Side-chain swaps in an antibody Fv against a Porphyromonas YwqK family antitoxin

The binder covered a stretch of the antitoxin's strands and the loops bordering them, a surface where aromatic and aliphatic side chains lay among charged ones. The target sequence, which may represent one domain of the protein, was: MCLISFGEDRPSPTGVYESRYPDGTLRERCAYKDYKWEGLFERWHPNGQLSERCFYRGGLLDGLSEWWLDNGQISIRRTYKRGKLDGLYEEWYDNGQLKFRVECRCGRPHGLFQEWYDTGELKSSVMCNNGEIEKQWRQ

The starting Fv was: VH: EVQLVESGGGLVKPGGSLRLSCAASGYTFSRYDIHWVRQAPGKGLEWIGYIETFFPFTHYNEKFKTRFTISVDKAKNSAYLQMNSLRAEDTAVYYCTRDKHQPFPLEYWGQGTLVTVSS VL: DIQMTQSPSSLSASVGDRVTITCRASEDIGLELAWYQQKPGKVPKLLIYDGFLKSTGVPSRFSGTGSGTDYTLTISSLQPEDVATYFCQQQSNFDFTFGQGTKLEIK

Computed backbone of the complex, before any changes:
Amino acid sequence: MCLISFGEDRPSPTGVYESRYPDGTLRERCAYKDYKWEGLFERWHPNGQLSERCFYRGGLLDGLSEWWLDNGQISIRRTYKRGKLDGLYEEWYDNGQLKFRVECRCGRPHGLFQEWYDTGELKSSVMCNNGEIEKQWRQ
Amino acid sequence: EVQLVESGGGLVKPGGSLRLSCAASGYTFSRYDIHWVRQAPGKGLEWIGYIETFFPFTHYNEKFKTRFTISVDKAKNSAYLQMNSLRAEDTAVYYCTRDKHQPFPLEYWGQGTLVTVSS
Amino acid sequence: DIQMTQSPSSLSASVGDRVTITCRASEDIGLELAWYQQKPGKVPKLLIYDGFLKSTGVPSRFSGTGSGTDYTLTISSLQPEDVATYFCQQQSNFDFTFGQGTKLEIK
Repeated sequence: MCLISFGEDRPSPTGVYESRYPDGTLRERCAYKDYKWEGLFERWHPNGQLSERCFYRGGLLDGLSEWWLDNGQISIRRTYKRGKLDGLYEEWYDNGQLKFRVECRCGRPHGLFQEWYDTGELKSSVMCNNGEIEKQWRQ
Repeated sequence: EVQLVESGGGLVKPGGSLRLSCAASGYTFSRYDIHWVRQAPGKGLEWIGYIETFFPFTHYNEKFKTRFTISVDKAKNSAYLQMNSLRAEDTAVYYCTRDKHQPFPLEYWGQGTLVTVSS
Repeated sequence: DIQMTQSPSSLSASVGDRVTITCRASEDIGLELAWYQQKPGKVPKLLIYDGFLKSTGVPSRFSGTGSGTDYTLTISSLQPEDVATYFCQQQSNFDFTFGQGTKLEIK
């Protein structure tokens, strides 16, 4: 997710934003159109490994957003539609085990929500309905 | 065990300067960001800014950008808050906190150091 | 900057009550919201992140809900140790703005 204020670059209406570490290696890169982020946003760790990949359409997150640790291990995966969480949202422990998986719709938990311990053992498994955990449903 | 310990607080006159320190231990310092947050007595929390510790890249709340500077010394596993042109309204407890590259929340907090700006 | 407005500013409730605290953002923050608890004389402690995910060791009576601009922290059955000031914080932009806080007391 690009958190840099667009006005800091003073760019033309359409172009490519880049930032670099002092050693010259690429830190961030994103295209923009009509002063809005558009297309692929990428960020790298100082060691050159990809740290983040997101997709923008008209300045809004739209599609897959992924974050990685500096060793290339996936850390977070989110699915966006028109700037809102819509699809799977997953996070992993540093040891590579899945921490949670939750289905989202219109920016809210909606569907299966599962959590695990860092041992891989299931911690909870519940159904969410429009942001709320469903009561008493067992089967 | 993750620990953050602030120091360097004290009494300073308006217009003065003060440098706060945050000593980190119990984790690999360069893998996580350090934030500074303050709390005036009896008031709420106010985010000051953060620094990426692997390679010092800073981000500030616009309110403080001209007077406050965040820095790191990786060899000492430490972050610093340089505060200049201090005013009475800067009187607060100052916390350092740890995050792991956006969007992770402020998970670990130090105990804070009090800065008093008074004539 | 994204402005964060909490309500109420303070409240008193009885042990066993269901308590709700709300936080409104000046723009859509997409679940990029955390809740913190600060007990009297203590440092803030993370309770909830991403609007609904509990931090380690947080009692089951705490829950977070919401989306877009409106978020709620709920304590299903208030306990004496829950006396604290509660803060929301947005993490959608690099300004990390806090709400002004909600002071919770026992009647």

All structures and effects on binding described here were computer predictions, not measurements. Numbering ran sequentially along each chain. Each design was built on the best one so far, called the reference, and compared with it.

The first design carried light-chain F94P, and the modelled interface deteriorated sharply. In CDR-L3, F94 had rested against target L3 and I4, but with proline the model could not place the antibody reliably. Proline has less reach and restricts the backbone, and either could have unsettled the loop.

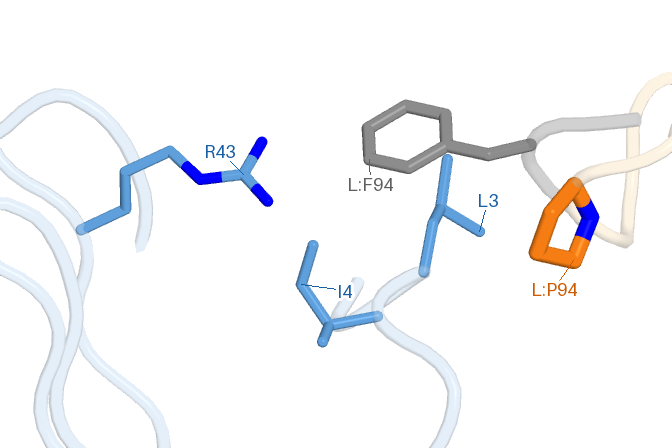
Light-chain F94P overlaid on the earlier pose near target L3, I4 and R43, with the old side chain gray, the new one orange and target residues blue. Each close-up shows one of several predicted models, with close polar atoms joined by dashes; the description keeps to bonds found in a majority of the models.

Heavy-chain E52D made binding less likely, by the model. This CDR-H2 glutamate had formed a salt bridge with target R27, and the variant had no dependable pose. Aspartate keeps the charge but is one carbon shorter, so reach probably mattered.

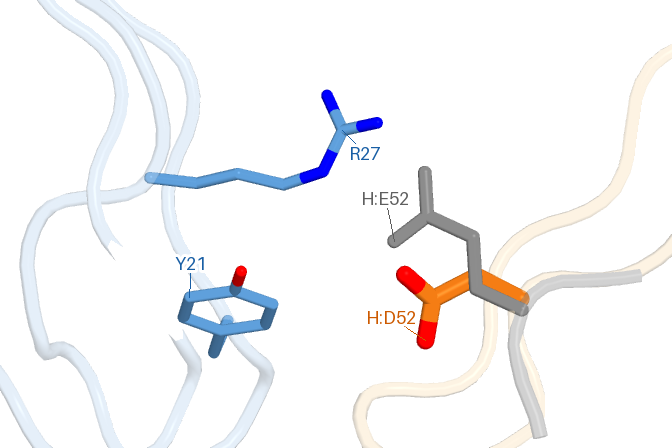
Heavy-chain E52D overlaid on the earlier pose, with target Y21 and R27.

With light-chain L53V, the modelled interface deteriorated. The CDR-L2 leucine had sat against an aromatic cluster made of target Y89, F100 and F113. Valine left the binding mode uncertain, perhaps because it was too short to fill that space.

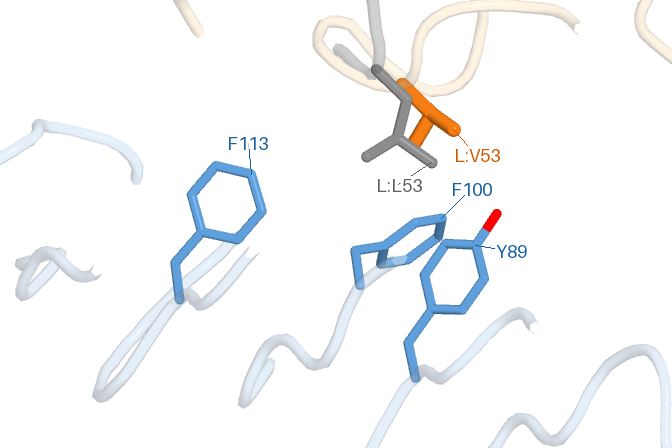
Light-chain L53V beside target Y89, F100 and F113.

Light-chain L53I left predicted binding about the same. The pose shifted, and isoleucine touched only target F100 of the former cluster. A side chain of leucine's size seemed acceptable even with different branching, but it brought no gain and the reference kept leucine.

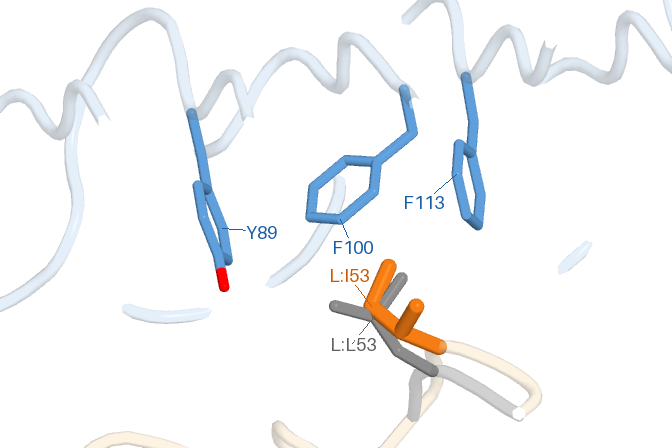
Light-chain L53I beside target Y89, F100 and F113.

The next design paired heavy-chain R31N with heavy-chain F55I and was much less likely to bind, by the model. R31 in CDR-H1 had formed a salt bridge with target D70, while F55 in CDR-H2 had lain against target Y21, P22 and P46. No reliable pose emerged. A charge and a flat ring disappeared together, so their costs could not be separated.

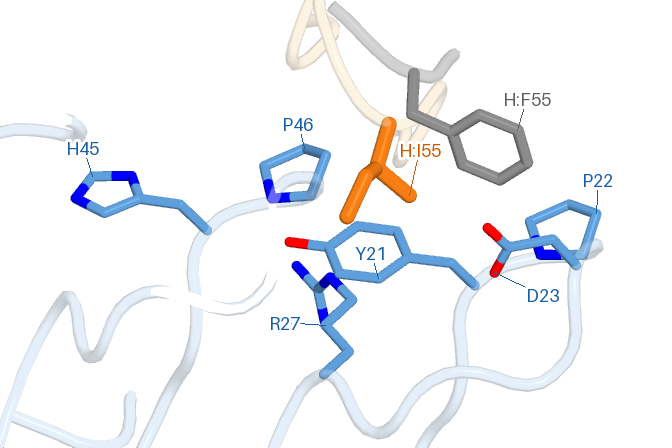
Heavy-chain F55I overlaid on the earlier pose, with target residues including Y21, P22 and P46.

Light-chain F52M with light-chain S92I caused a large deterioration in the modelled interface. The CDR-L2 phenylalanine had covered target V102, P109 and F113, whereas the CDR-L3 serine had only grazed target M1 and L3. The model found no convincing placement. Flexible methionine may have replaced the ring poorly, or isoleucine may have crowded the serine's position.

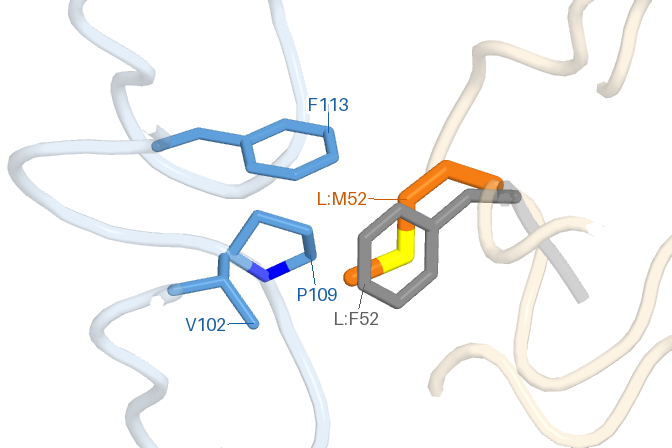
Light-chain F52M beside target V102, P109 and F113.

Combining heavy-chain E52Q and light-chain Y49H also made binding far less likely, by the model. Glutamine removed the charge that had paired with target R27, and the framework tyrosine had been in faint contact with target E91, K99 and F100. The pose became unreliable. Together with E52D, this suggested that heavy-chain position 52 needed both length and charge, although the histidine may have contributed.

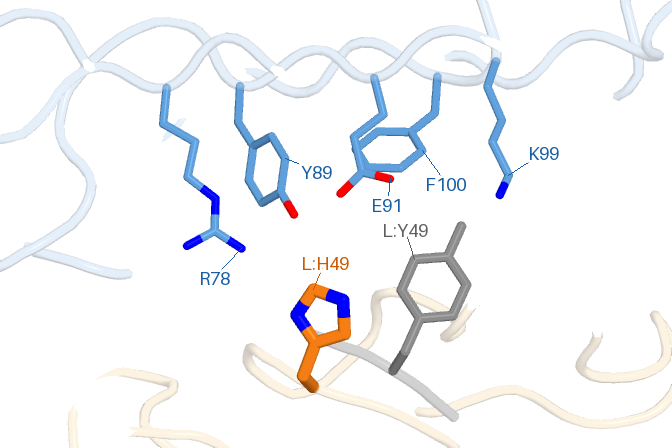
Light-chain Y49H among target R78, Y89, E91, K99 and F100.

When light-chain E32I and light-chain F94Y went in together, the modelled interface deteriorated. E32 in CDR-L1 had formed a salt bridge with target R78, which isoleucine cannot do, and tyrosine added a hydroxyl to the ring that had met target L3 and I4. With no trustworthy pose, neither swap could be singled out. The starting Fv remained the reference.

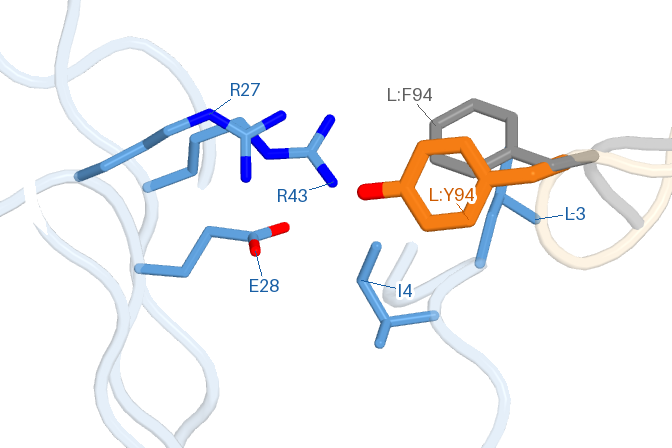
Light-chain F94Y overlaid on the earlier pose, with target residues including L3, I4 and R43.

Heavy-chain Q102H plus light-chain L31I improved the modelled interface greatly. In CDR-H3, the glutamine had only brushed target W67, while histidine lay against target R43, a plausible pairing of a ring with arginine's flat end. In CDR-L1, isoleucine retained the leucine's contact with target L85 but not G107. Heavy-chain P103 also picked up target L3, and light-chain S67 stopped packing against target R108. Neither swap was tested alone, and both entered the new reference.

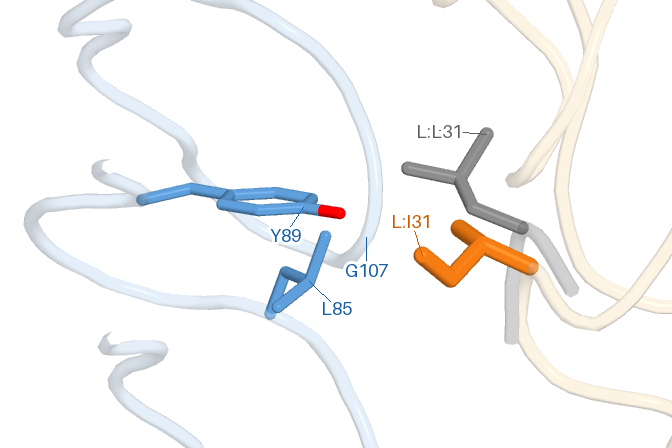
Light-chain L31I beside target L85, Y89 and G107.

A design with heavy-chain K100L and light-chain D50E was less likely to bind, by the model. The CDR-H3 lysine had paired with target E91, despite the nearby positive charge of target K99, and leucine made no lasting contact. In CDR-L2, glutamate kept the aspartate's salt bridge to target R78 and its packing against target Y89, but lost the hydrogen bond to that tyrosine. Either missing polar interaction could have explained the decline.

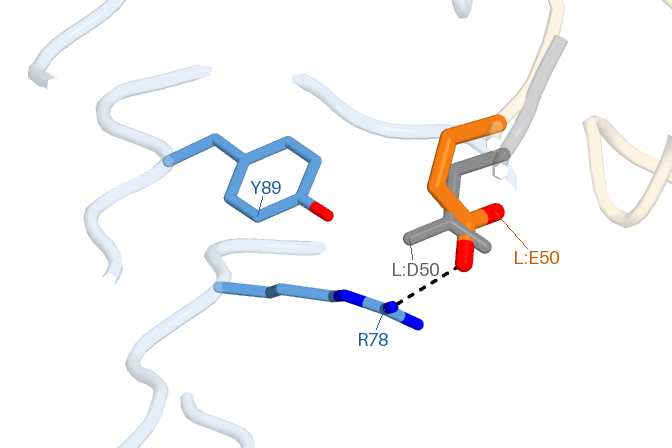
Light-chain D50E beside target R78 and Y89.

Heavy-chain F55Y on its own made the modelled interface deteriorate. Tyrosine still met target Y21 and P22 but no longer P46. Elsewhere, heavy-chain P103 lost target L3, light-chain E32 lost target M1, and light-chain F94 lost target I4. In this setting, the added hydroxyl appeared to alter how the Fv sat against the target's N-terminus.

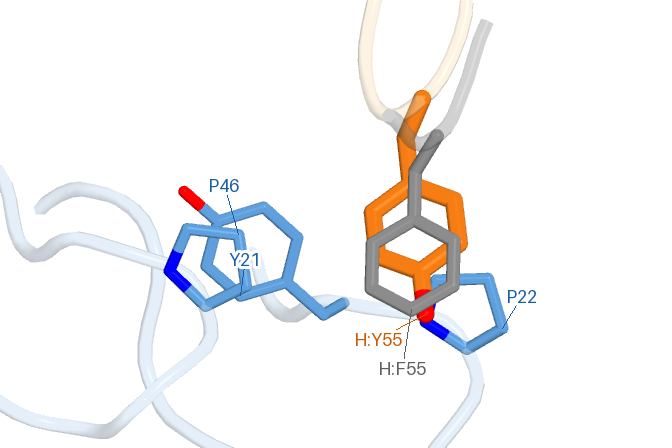
Heavy-chain F55Y beside target Y21, P22 and P46.

With heavy-chain F57D and light-chain L53G, binding became far less likely, by the model. F57 in CDR-H2 had leaned on target Y21 and R27, and L53 had occupied the target's aromatic cluster. The model could not settle on a pose. Both swaps stripped away hydrophobic surface, and any attraction between aspartate and target R27 apparently did not compensate.

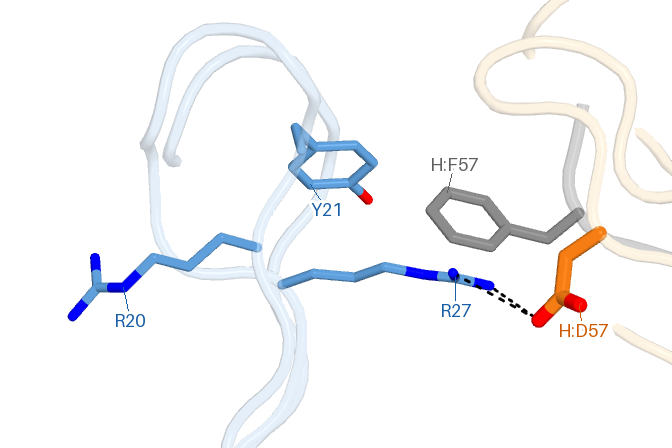
Heavy-chain F57D beside target R20, Y21 and R27.

The modelled interface deteriorated with heavy-chain F57W and heavy-chain P103F. Tryptophan kept target Y21 and R27 and added P22, but phenylalanine in CDR-H3 gave up the proline's contact with target L3 and only skimmed M1. Heavy-chain H101 gained a hydrogen bond to target S75, while heavy-chain H102 lost target R43 and light-chain E32 lost target M1. The pattern hinted at a disturbed CDR-H3, without isolating either swap.

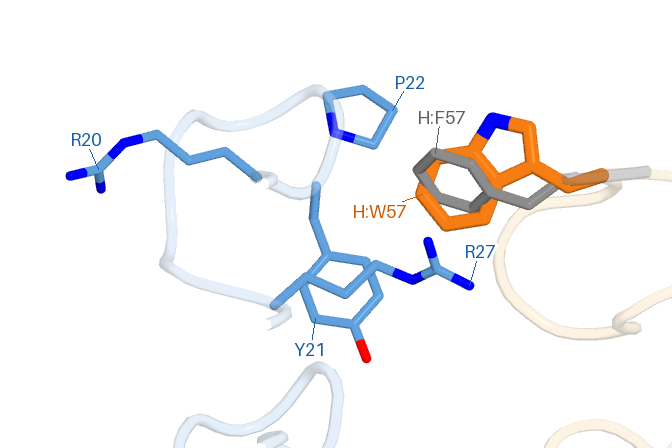
Heavy-chain F57W beside target R20, Y21, P22 and R27.

Heavy-chain R31K together with heavy-chain F55Y made binding more likely, by the model. Lysine preserved the salt bridge to target D70, with less packing than arginine, and tyrosine this time held target Y21, P22 and P46. On the heavy chain, K100 switched from target E91 to D94 and away from the like-charged K99, P103 gained target W67 and I76, and H101 lost target I76. Since F55Y alone had hurt the same reference, lysine made the difference in the presence of tyrosine, perhaps by letting the heavy chain settle differently. R31K was never tested alone, and both swaps were carried forward.

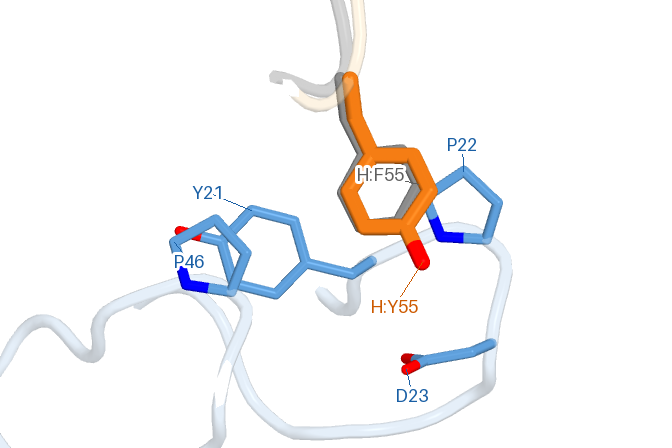
Heavy-chain F55Y beside target Y21, P22, D23 and P46.

Heavy-chain F104L improved the modelled interface. The CDR-H3 phenylalanine had touched target I76 and E91, whereas leucine touched only I76. Heavy-chain H101 regained target I76, and light-chain F94 gained target L3. The smaller side chain may have let its neighbours fit more closely while taking hydrophobic bulk away from a carboxylate. This design became the reference.

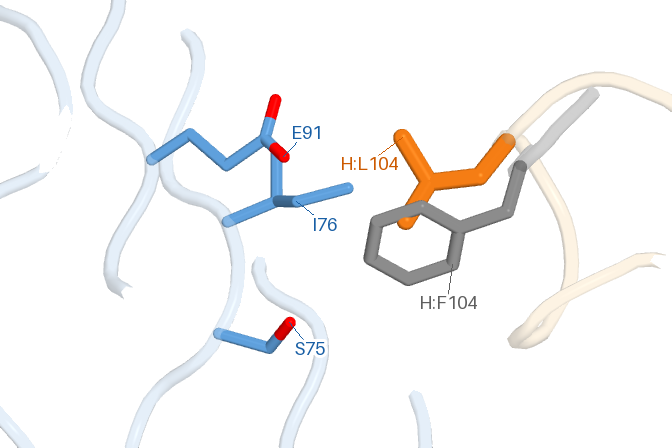
Heavy-chain F104L beside target S75, I76 and E91.

Heavy-chain P103L was far less likely to bind, by the model. Proline had nestled against target W67, I76 and R78, but leucine made only glancing contact with target E52 and W67. Heavy-chain H102 lost its backbone hydrogen bond to target W67, light-chain I31 lost target Y89, and light-chain F94 lost target R43. A new hydrogen bond from heavy-chain Y55 to target D23 did not offset this. Proline probably both fitted the site and held the loop in shape.

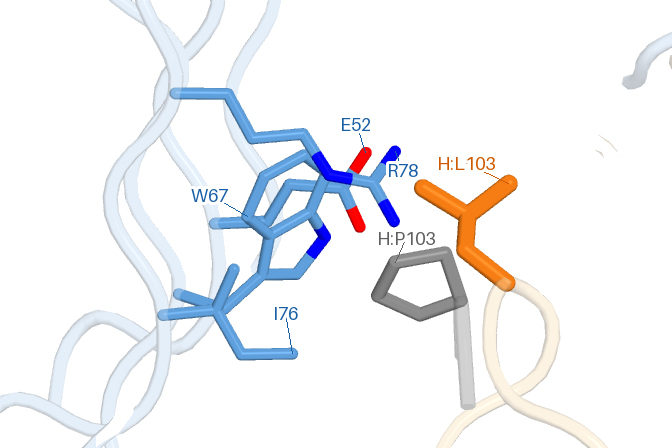
Heavy-chain P103L among target E52, W67, I76 and R78.

With heavy-chain P103R and light-chain F94Y, the modelled interface deteriorated markedly. Arginine left the proline's site for target M1, and tyrosine kept target L3 but lost R43. Heavy-chain H101 lost target I76, and the backbone hydrogen bond from heavy-chain H102 to target W67 again disappeared. This resembled the disruption seen with P103L, though the tyrosine may have shared responsibility.

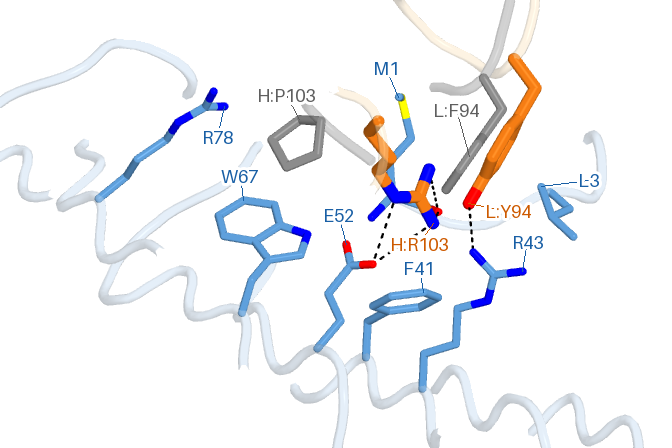
Heavy-chain P103R and light-chain F94Y, with target residues including M1, L3, R43, W67 and R78.

The best design overall was the one completed by heavy-chain F104L, which also carried heavy-chain R31K, F55Y and Q102H and light-chain L31I. It had a confidently modelled interface and was far more likely to bind than the start, by the model. Its sequence was: VH: EVQLVESGGGLVKPGGSLRLSCAASGYTFSKYDIHWVRQAPGKGLEWIGYIETFYPFTHYNEKFKTRFTISVDKAKNSAYLQMNSLRAEDTAVYYCTRDKHHPLPLEYWGQGTLVTVSS VL: DIQMTQSPSSLSASVGDRVTITCRASEDIGIELAWYQQKPGKVPKLLIYDGFLKSTGVPSRFSGTGSGTDYTLTISSLQPEDVATYFCQQQSNFDFTFGQGTKLEIK

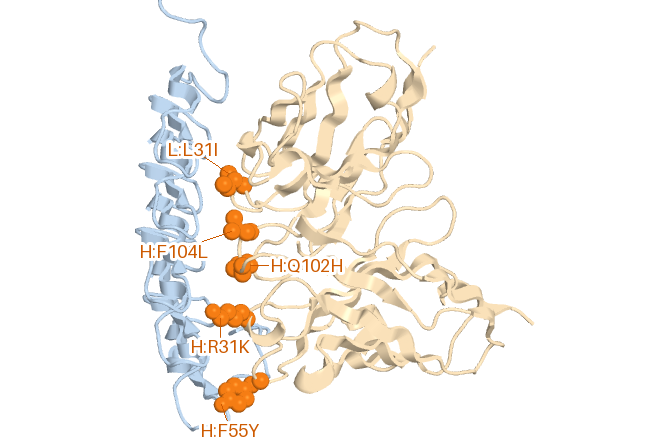
The final complex, with the target pale blue, the binder pale orange and side chains that differ from the start shown as orange spheres.

Around target W67 and I76, the predictions favored a compact CDR-H3, with heavy-chain H101 and H102 making hydrogen bonds, proline at 103 and leucine at 104. They favored aromatic rings at heavy-chain 55 and 57 against target Y21 and P22, and phenylalanine at light-chain 52 and 94, facing target P109 and L3 respectively. Medium aliphatic side chains suited light-chain 53, at the target's aromatic cluster, and light-chain 31, beside target L85.

The favored charges complemented the target: heavy-chain E52 for target R27 and R43, light-chain E32 and D50 for target R78, and lysines at heavy-chain 31 and 100 for target D70 and D94. Several of these preferences rested only on paired swaps. The clearest things to avoid, by the model, were shortening heavy-chain E52 or light-chain L53, putting proline at light-chain 94, replacing heavy-chain P103 with something larger, and introducing heavy-chain Y55 without the accompanying K31.